Reading an antibody interface on aspartate dehydrogenase, one mutant at a time

The target is a bacterial aspartate dehydrogenase; the sequence used may be one domain of it. The binder is an antibody Fv, a heavy chain (H:) paired with a light chain (L:). Residues without a prefix belong to the target, and numbering runs sequentially along each chain.

Target sequence: MLNMFRKKQPVKKEYDRANQKPVLRCSICTGEQVAGFKNIHTGQWEEVMLIKNEEDLETFKRTYDLKEVAKEY

Starting design: VH: QVQLVQSGSELKKPGASVRISCKASGYNATKGIINWVRQAPGQGLEWMGWINLQFGQITYAQAFTGRFVFSLDTSVNTAYLQINSLEAGDTAVYYCARLNTLNTHPFDYWGQGTLVTVSS VL: QSALTQPPSASGSPGQSVTISCTGTSSDIGGNNYVSWYQQHPGSAPKLIIYEVSKRPSGVPDRFSGSKSGNTASLTVSGLQAEDEADYYCSSRVRAFVFVFGGGTKLTVL

This is the structural model for those sequences.
């Protein structure tokens, strides 16, 4: 049961849009997906959220105001 | 620089409940995943699972999917471990530890530990 | 789930080197580089001393080193000192955000 006075809107978060891109890293071996940010200059990877279902992915996208998140394998 | 400060030791009877707190502070304290680790007297470290401080996602290790409950209060950057229906075998030091997701350090900051003693 | 096997004890004299093994499987030690080592003195929380198999956090002396070969990771403590007497645990990733610990090794400095 949801109580509208208890339901919080997701807190919007920032990331370094100039140097990072959102990525959904997908494991072929395990099927696991991890959402995060990759530095476009160094390739350094920041893991942010385990994605177990579509609701998790939508939560990640809403939190960072993202239209889509590219997959990487 | 992250610091994890845990609540004080607890002495409980079997069948009671206990709630241990782990307050995160410092720069970027809310970026990360808090893991719980148990260490029974004279024993090794047991990974219990994690809670994501940003999103509230929870995973329990298989052995801890029953009486153990993780929760979060984002207003005070505090993770909680609640243990219900305490048994003598729950006597242990319980640690919280932060997973550093940027540099693949599994646990770079640890709380000081909370001793829970379950005795009749 | 995989379990990581460590010898229960190890010992050495001051100035010597001691190596502690951590054996797993291809799904943990052999399959990734998320191998870490922790030092724990009595009454204290564990402290990270090695990450990514062989890297040291700032402040950890270079006499602590790590390596792996196949399914076995190794921690070597050279120039052994009295304060190195502690319990040592390895850890590895099994799945995303899921970790296991070795059983621990008590290092005694004679």

Every structure and every binding effect described here was computed, and none was measured.

The modelled site centred on target strand residues E32, V34 and Q44 to L50, with helix residues D56, T59, T63 and Y64 alongside and loop residues K13, T30 and K52 at the edges. It mixed acidic side chains with greasy ones. In the starting model, H:F55 in CDR-H2 packed on V48, M49, T59 and T63, while its neighbours H:N52 and H:Q57 hydrogen-bonded to the backbone of V48 and L50. H:W50 packed on L50, and H:Q54 hydrogen-bonded to Y64. H:K31 in CDR-H1 formed a salt bridge with E46. In CDR-H3, H:T101 met E47, H:L102 packed on Q44 and E46, and H:N103 hydrogen-bonded to Q44. In CDR-L3, L:R93 paired with E47, L:R95 and L:A96 met E32, and L:F97 packed on V34, E47 and L50.

The first mutant carried H:L102→F, in CDR-H3. For this variant, the interface with the target was predicted to bind about as well as before. Leucine had packed on Q44 and E46, and phenylalanine packed on the same two residues, which may be why little changed. The working design stayed as it was.

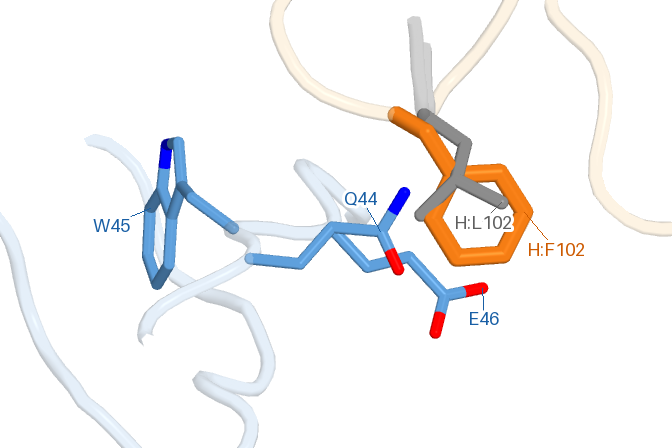
Close-up of H:L102→F with target residues Q44, W45 and E46; the old side chain is gray, the new one orange and the target's residues blue. These views use one predicted model apiece and draw its polar contacts as dashes; the text counts only contacts that most of the models share.

The next mutant combined H:K31→Y, H:N52→F and H:L102→F. Its complex with the target was predicted to bind less tightly than the working design. The model could not place the new side chains with confidence. The old ones had supplied a salt bridge to E46 (H:K31) and a hydrogen bond to the backbone of V48 (H:N52), and neither tyrosine nor phenylalanine carries the charge or the amide to replace them. Since H:L102→F alone had been neutral, suspicion falls on the other two mutations, though they were not separated. None was kept.

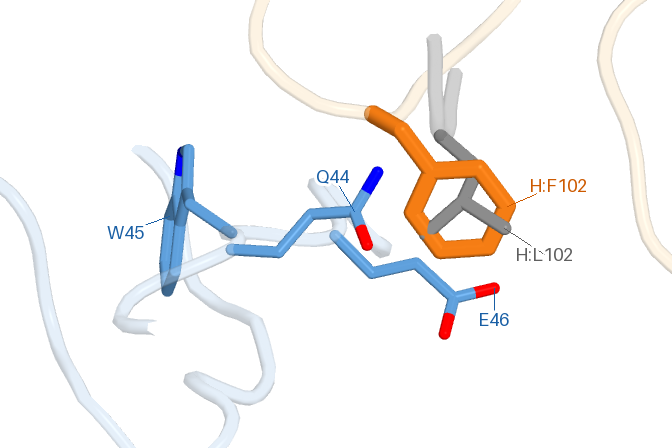
Close-up of H:L102→F in the triple mutant, with target residues Q44, W45 and E46.

The next mutant carried H:I33→F, in CDR-H1. With this mutation made, binding to the target was predicted to be better. Isoleucine had no steady target contact; phenylalanine came just within reach of E47 and V48, while H:L102 lost its packing on Q44. Contacts this slight do not really account for the gain. H:F33 joined the working design.

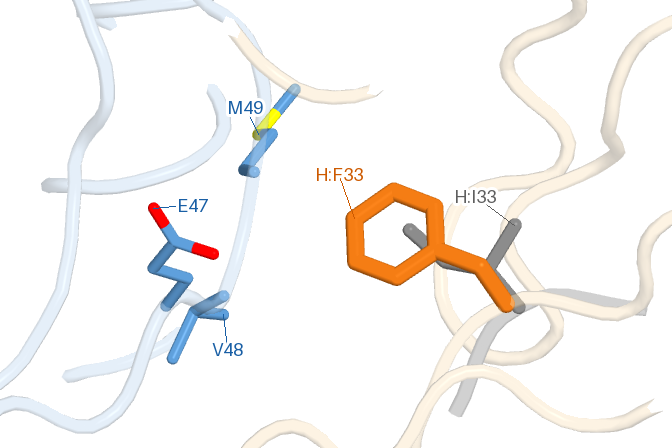
Close-up of H:I33→F with target residues E47, V48 and M49.

The next mutant combined H:N103→H in CDR-H3 with L:R95→H and L:F97→Y in CDR-L3. Here the three mutations together were predicted to lower binding greatly. L:R95 had packed on T30 and E32, and L:F97 on V34, E47 and L50, whereas H:N103 had only a marginal contact with Q44. No trustworthy placement emerged for the replacements. The loss may reflect a weaker positive charge near E32 and a polar hydroxyl added among greasy residues, but the mutations cannot be told apart. The working design was unchanged.

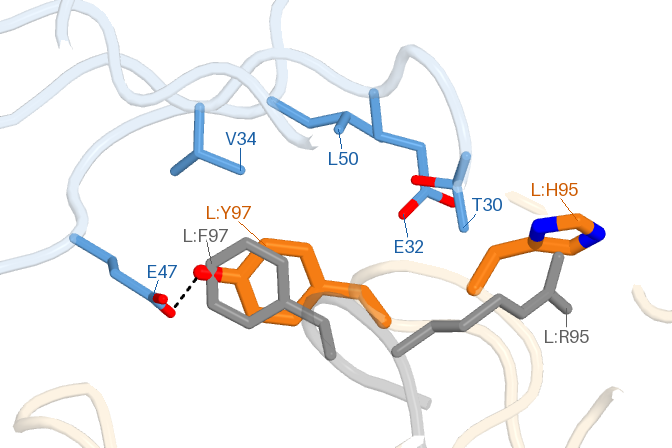
Close-up of L:F97→Y and L:R95→H with target residues T30, E32, V34, E47 and L50.

The next mutant combined H:L102→F and H:H105→S in CDR-H3 with L:Y34→I in CDR-L1. For this variant, the interface with the target was predicted to bind better. Phenylalanine at H:102 packed on both Q44 and E46, where leucine had by now kept only E46. Positions H:105 and L:34 had no steady target contact before or after. The wider packing may have helped, but the contacts cannot divide the credit. All three mutations were carried forward.

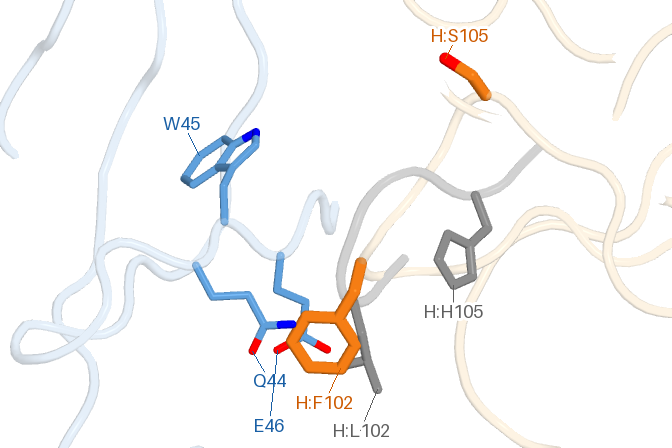
Close-up of H:L102→F and H:H105→S with target residues Q44, W45 and E46.

The next mutant combined H:N52→F and H:Q57→W in CDR-H2 with L:R95→Y in CDR-L3. Its complex with the target was predicted to bind far less tightly than the working design. At stake were H:N52's bond to the backbone of V48, H:Q57's bonds to D56 and the backbone of L50, and L:R95's salt bridge with E32. The model lost confidence in all three places. Swapping polar or charged groups for large aromatic ones probably gave up those bonds, though no single mutation can be blamed. None was kept.

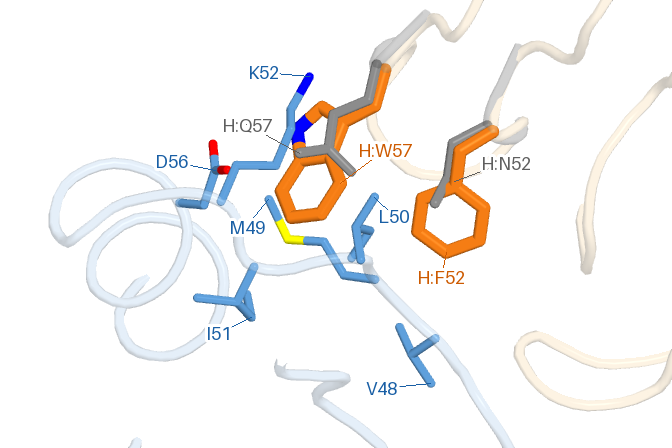
Close-up of H:Q57→W and H:N52→F, the variant laid onto the earlier design's pose, with target residues V48, M49, L50, I51, K52 and D56.

The next mutant carried H:F55→Y, in CDR-H2. With this mutation made, binding to the target was predicted to be poorer. Tyrosine still packed on M49, T59 and T63 and gained a hydrogen bond to T63, but it lost V48, and H:Q57 lost its bond to D56. The new bond apparently did not repay those losses. Phenylalanine stayed.

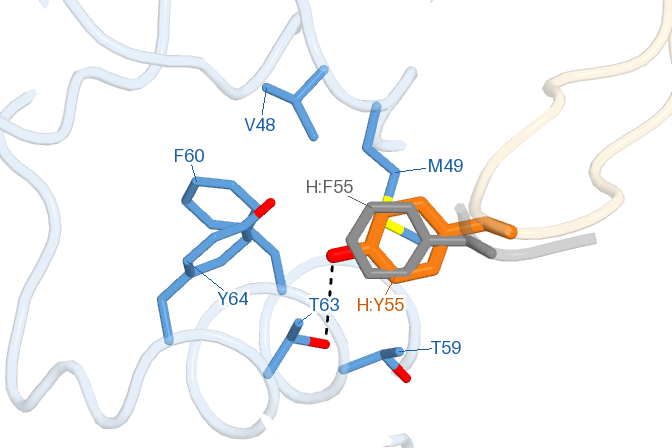
Close-up of H:F55→Y with target residues V48, M49, T59, F60, T63 and Y64.

The next mutant combined H:F55→W with H:F102→Y and H:T104→S in CDR-H3. Here the three mutations together were predicted to lower binding. Yet the model showed no lost contact: tryptophan kept all of phenylalanine's packing and added Y64 and a hydrogen bond to T63, tyrosine still packed on Q44 and E46, and H:S104 hydrogen-bonded to E47. The contacts therefore do not explain the result. The working design was unchanged.

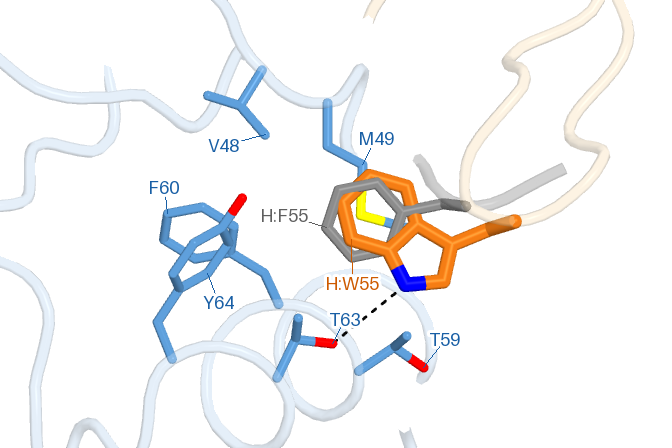
Close-up of H:F55→W with target residues V48, M49, T59, F60, T63 and Y64.

The next mutant combined H:F33→N, H:F55→Q and H:T104→K. For this variant, the interface with the target was predicted to bind far worse. H:F55 had been packing on V48, M49, T59 and T63, and H:F33 had lightly met E47 and V48; the replacements could not be placed reliably. Exchanging two aromatic rings for polar amides probably cost greasy packing, although H:T104→K was never separated from them. None was kept.

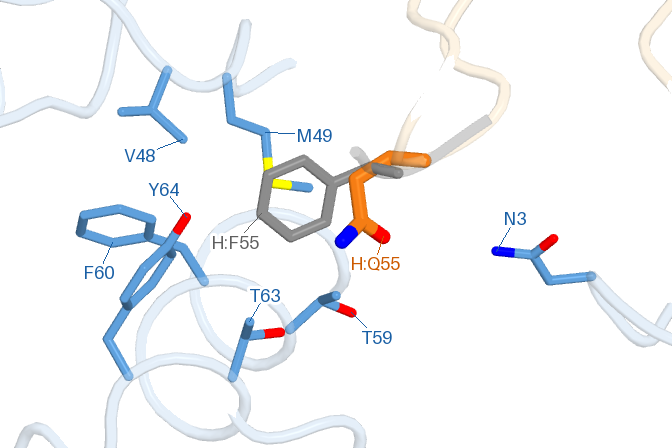
Close-up of H:F55→Q with target residues N3, V48, M49, T59, F60, T63 and Y64.

The next mutant carried H:T104→S alone. Its complex with the target was predicted to bind about as tightly as the working design. Neither threonine nor serine made a steady target contact, which fits so small a change in size. Threonine was retained.

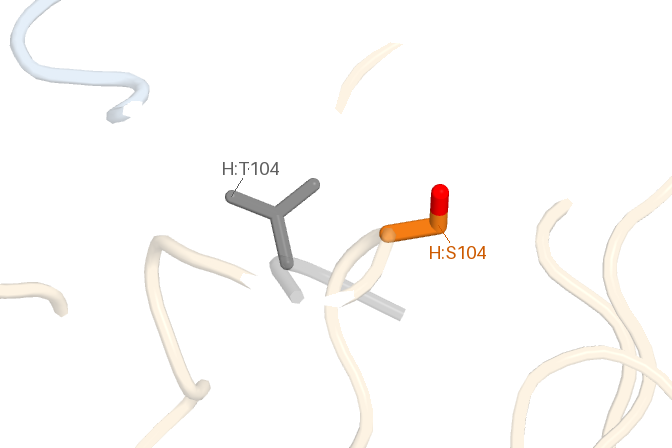
Close-up of H:T104→S, the old binder laid onto the new pose; no target residue is close enough to be drawn.

The next mutant combined H:F55→P, H:Q57→L and L:R93→Y. With these mutations made, binding to the target was predicted to be far poorer. They removed an aromatic ring that packed on V48, M49, T59 and T63, an amide bonded to D56 and the backbone of L50, and a positive charge paired with E47. The model gave no dependable position for the new residues. Any of these losses could matter, and the test does not rank them. The working design was unchanged.

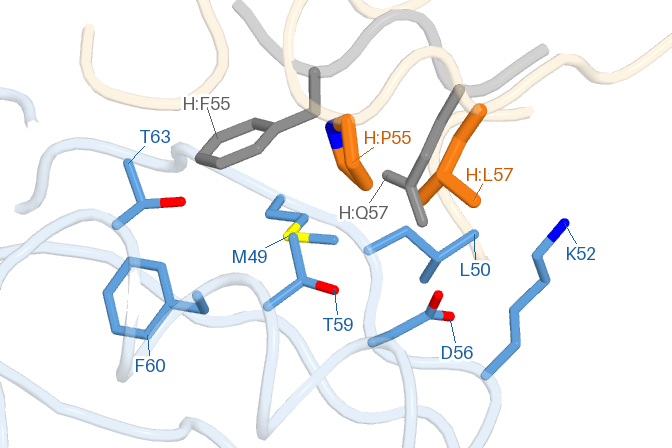
Close-up of H:F55→P and H:Q57→L, the variant laid onto the earlier design's pose, with target residues M49, L50, K52, D56, T59, F60 and T63.

The next mutant combined L:R95→K, L:A96→S and L:F97→N, all in CDR-L3. Here the three mutations together were predicted to lower binding greatly. Lysine keeps the positive charge that L:R95 had offered E32, but asparagine lacks the greasy ring that L:F97 had set against V34, E47 and L50. That loss is a plausible cause, not an isolated one, since the new loop could not be placed with confidence. None was kept.

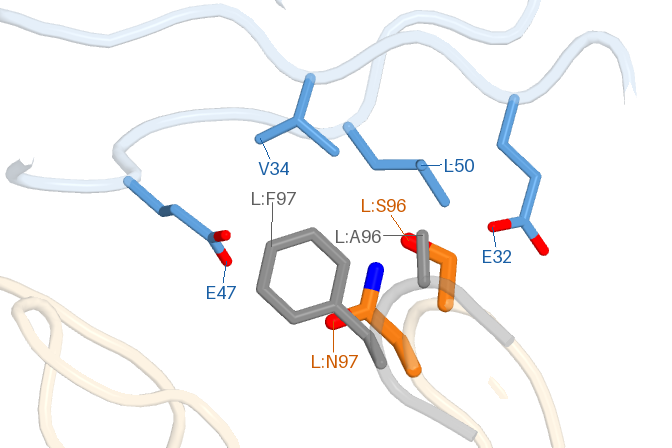
Close-up of L:A96→S and L:F97→N with target residues E32, V34, E47 and L50.

The next mutant combined L:R93→H, L:A96→L and L:F97→L. For this variant, the interface with the target was predicted to bind worse. Leucine at L:96 kept its backbone hydrogen bond to E32 and spread onto Q33 and V34. However, histidine lost the salt bridge with E47, and leucine at L:97 touched only V34, no longer E47 or L50. Those losses probably outweighed the added packing. The working design was unchanged.

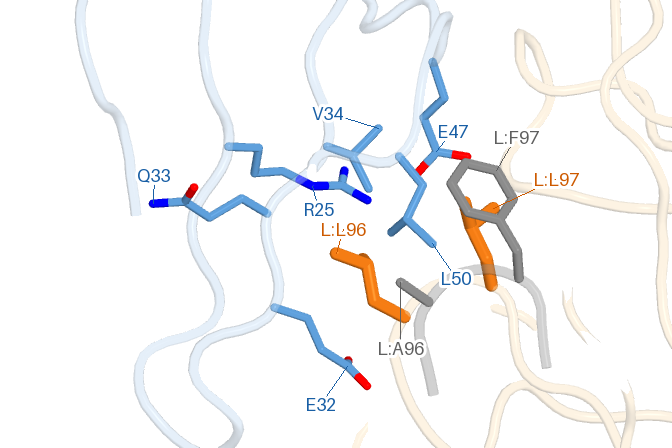
Close-up of L:A96→L and L:F97→L with target residues R25, E32, Q33, V34, E47 and L50.

The next mutant combined H:W50→I and H:Q54→E in CDR-H2 with H:T104→S. Its complex with the target was predicted to bind more tightly than the working design. Glutamate kept the hydrogen bond to Y64 and added a salt bridge with K13, while isoleucine gave up tryptophan's packing on L50. H:T104→S had been neutral alone, so the opposite charge facing K13 is the likeliest help, though H:W50→I was not tested separately. All three mutations were carried forward.

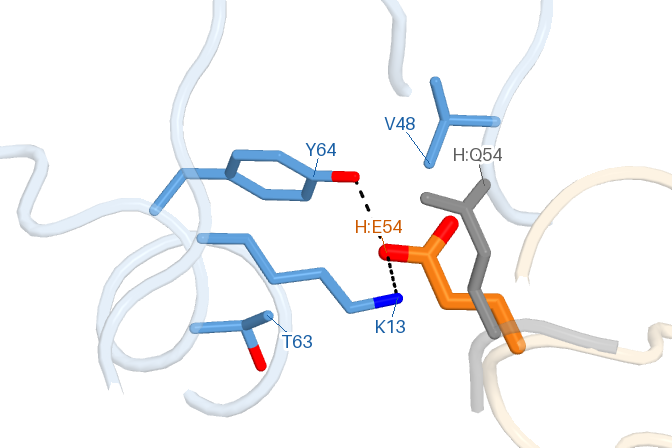
Close-up of H:Q54→E with target residues K13, V48, T63 and Y64.

The next mutant combined H:E54→R, H:F102→M and H:S104→R. With these mutations made, binding to the target was predicted to be poorer. Arginine at H:54 found a new salt bridge with E46 but lost the one with K13, placing like charge beside like, and lost the bond to Y64. Methionine still packed on Q44 and E46, and H:R104 made no steady contact. The charge reversal may explain the drop, but it was not isolated. None was kept.

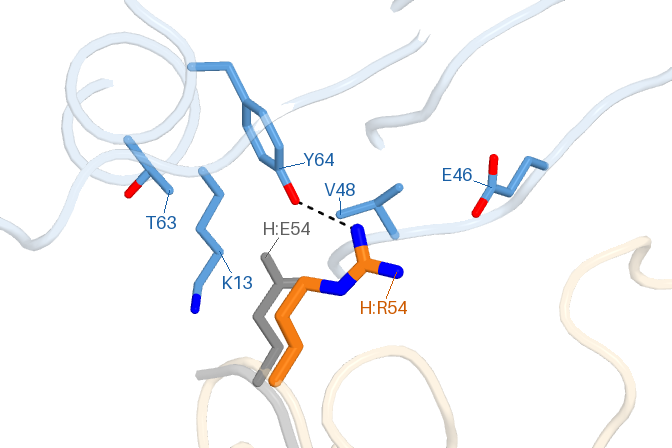
Close-up of H:E54→R with target residues K13, E46, V48, T63 and Y64.

The best design overall was therefore the one carrying H:I33→F, H:W50→I, H:Q54→E, H:L102→F, H:T104→S, H:H105→S and L:Y34→I. It was predicted to bind far better than the starting design, with a confidently modelled interface.

Best design: VH: QVQLVQSGSELKKPGASVRISCKASGYNATKGFINWVRQAPGQGLEWMGIINLEFGQITYAQAFTGRFVFSLDTSVNTAYLQINSLEAGDTAVYYCARLNTFNSSPFDYWGQGTLVTVSS VL: QSALTQPPSASGSPGQSVTISCTGTSSDIGGNNIVSWYQQHPGSAPKLIIYEVSKRPSGVPDRFSGSKSGNTASLTVSGLQAEDEADYYCSSRVRAFVFVFGGGTKLTVL

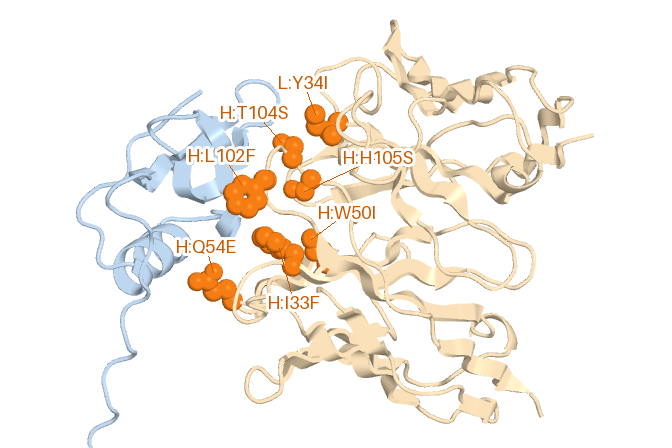
The whole final complex, with the target pale blue, the binder pale orange, and the side chains that differ from the start shown as orange spheres.

What does this target want from a binder? The predictions favor an aromatic, greasy core. At H:55, phenylalanine against V48, M49, T59 and T63 outranked every mutant that replaced it, and only tyrosine was tested alone. L:97 likewise favored phenylalanine against V34, E47 and L50, though its replacements always came in company. Phenylalanine at H:33 helped by itself; at H:102 it was neutral alone and part of a later gain.

Around that core, the predictions favor matched charges: arginine at L:93 for E47, arginine at L:95 for E32, and glutamate at H:54 for K13. They also favor keeping the amides of H:N52 and H:Q57, which bond to the backbone of V48 and L50. H:Q57's bond to D56 looks dispensable, since it was absent from the best design. These polar lessons rest on combined mutations and remain tentative.

What to avoid, on the same evidence, is polar or ring-breaking replacement of H:F55, bulky aromatics in place of the bonding amides, and loss of positive charge facing the acidic strand residues. Extra contacts alone are no guarantee: the mutant with tryptophan at H:55 gained several and was still predicted to bind worse.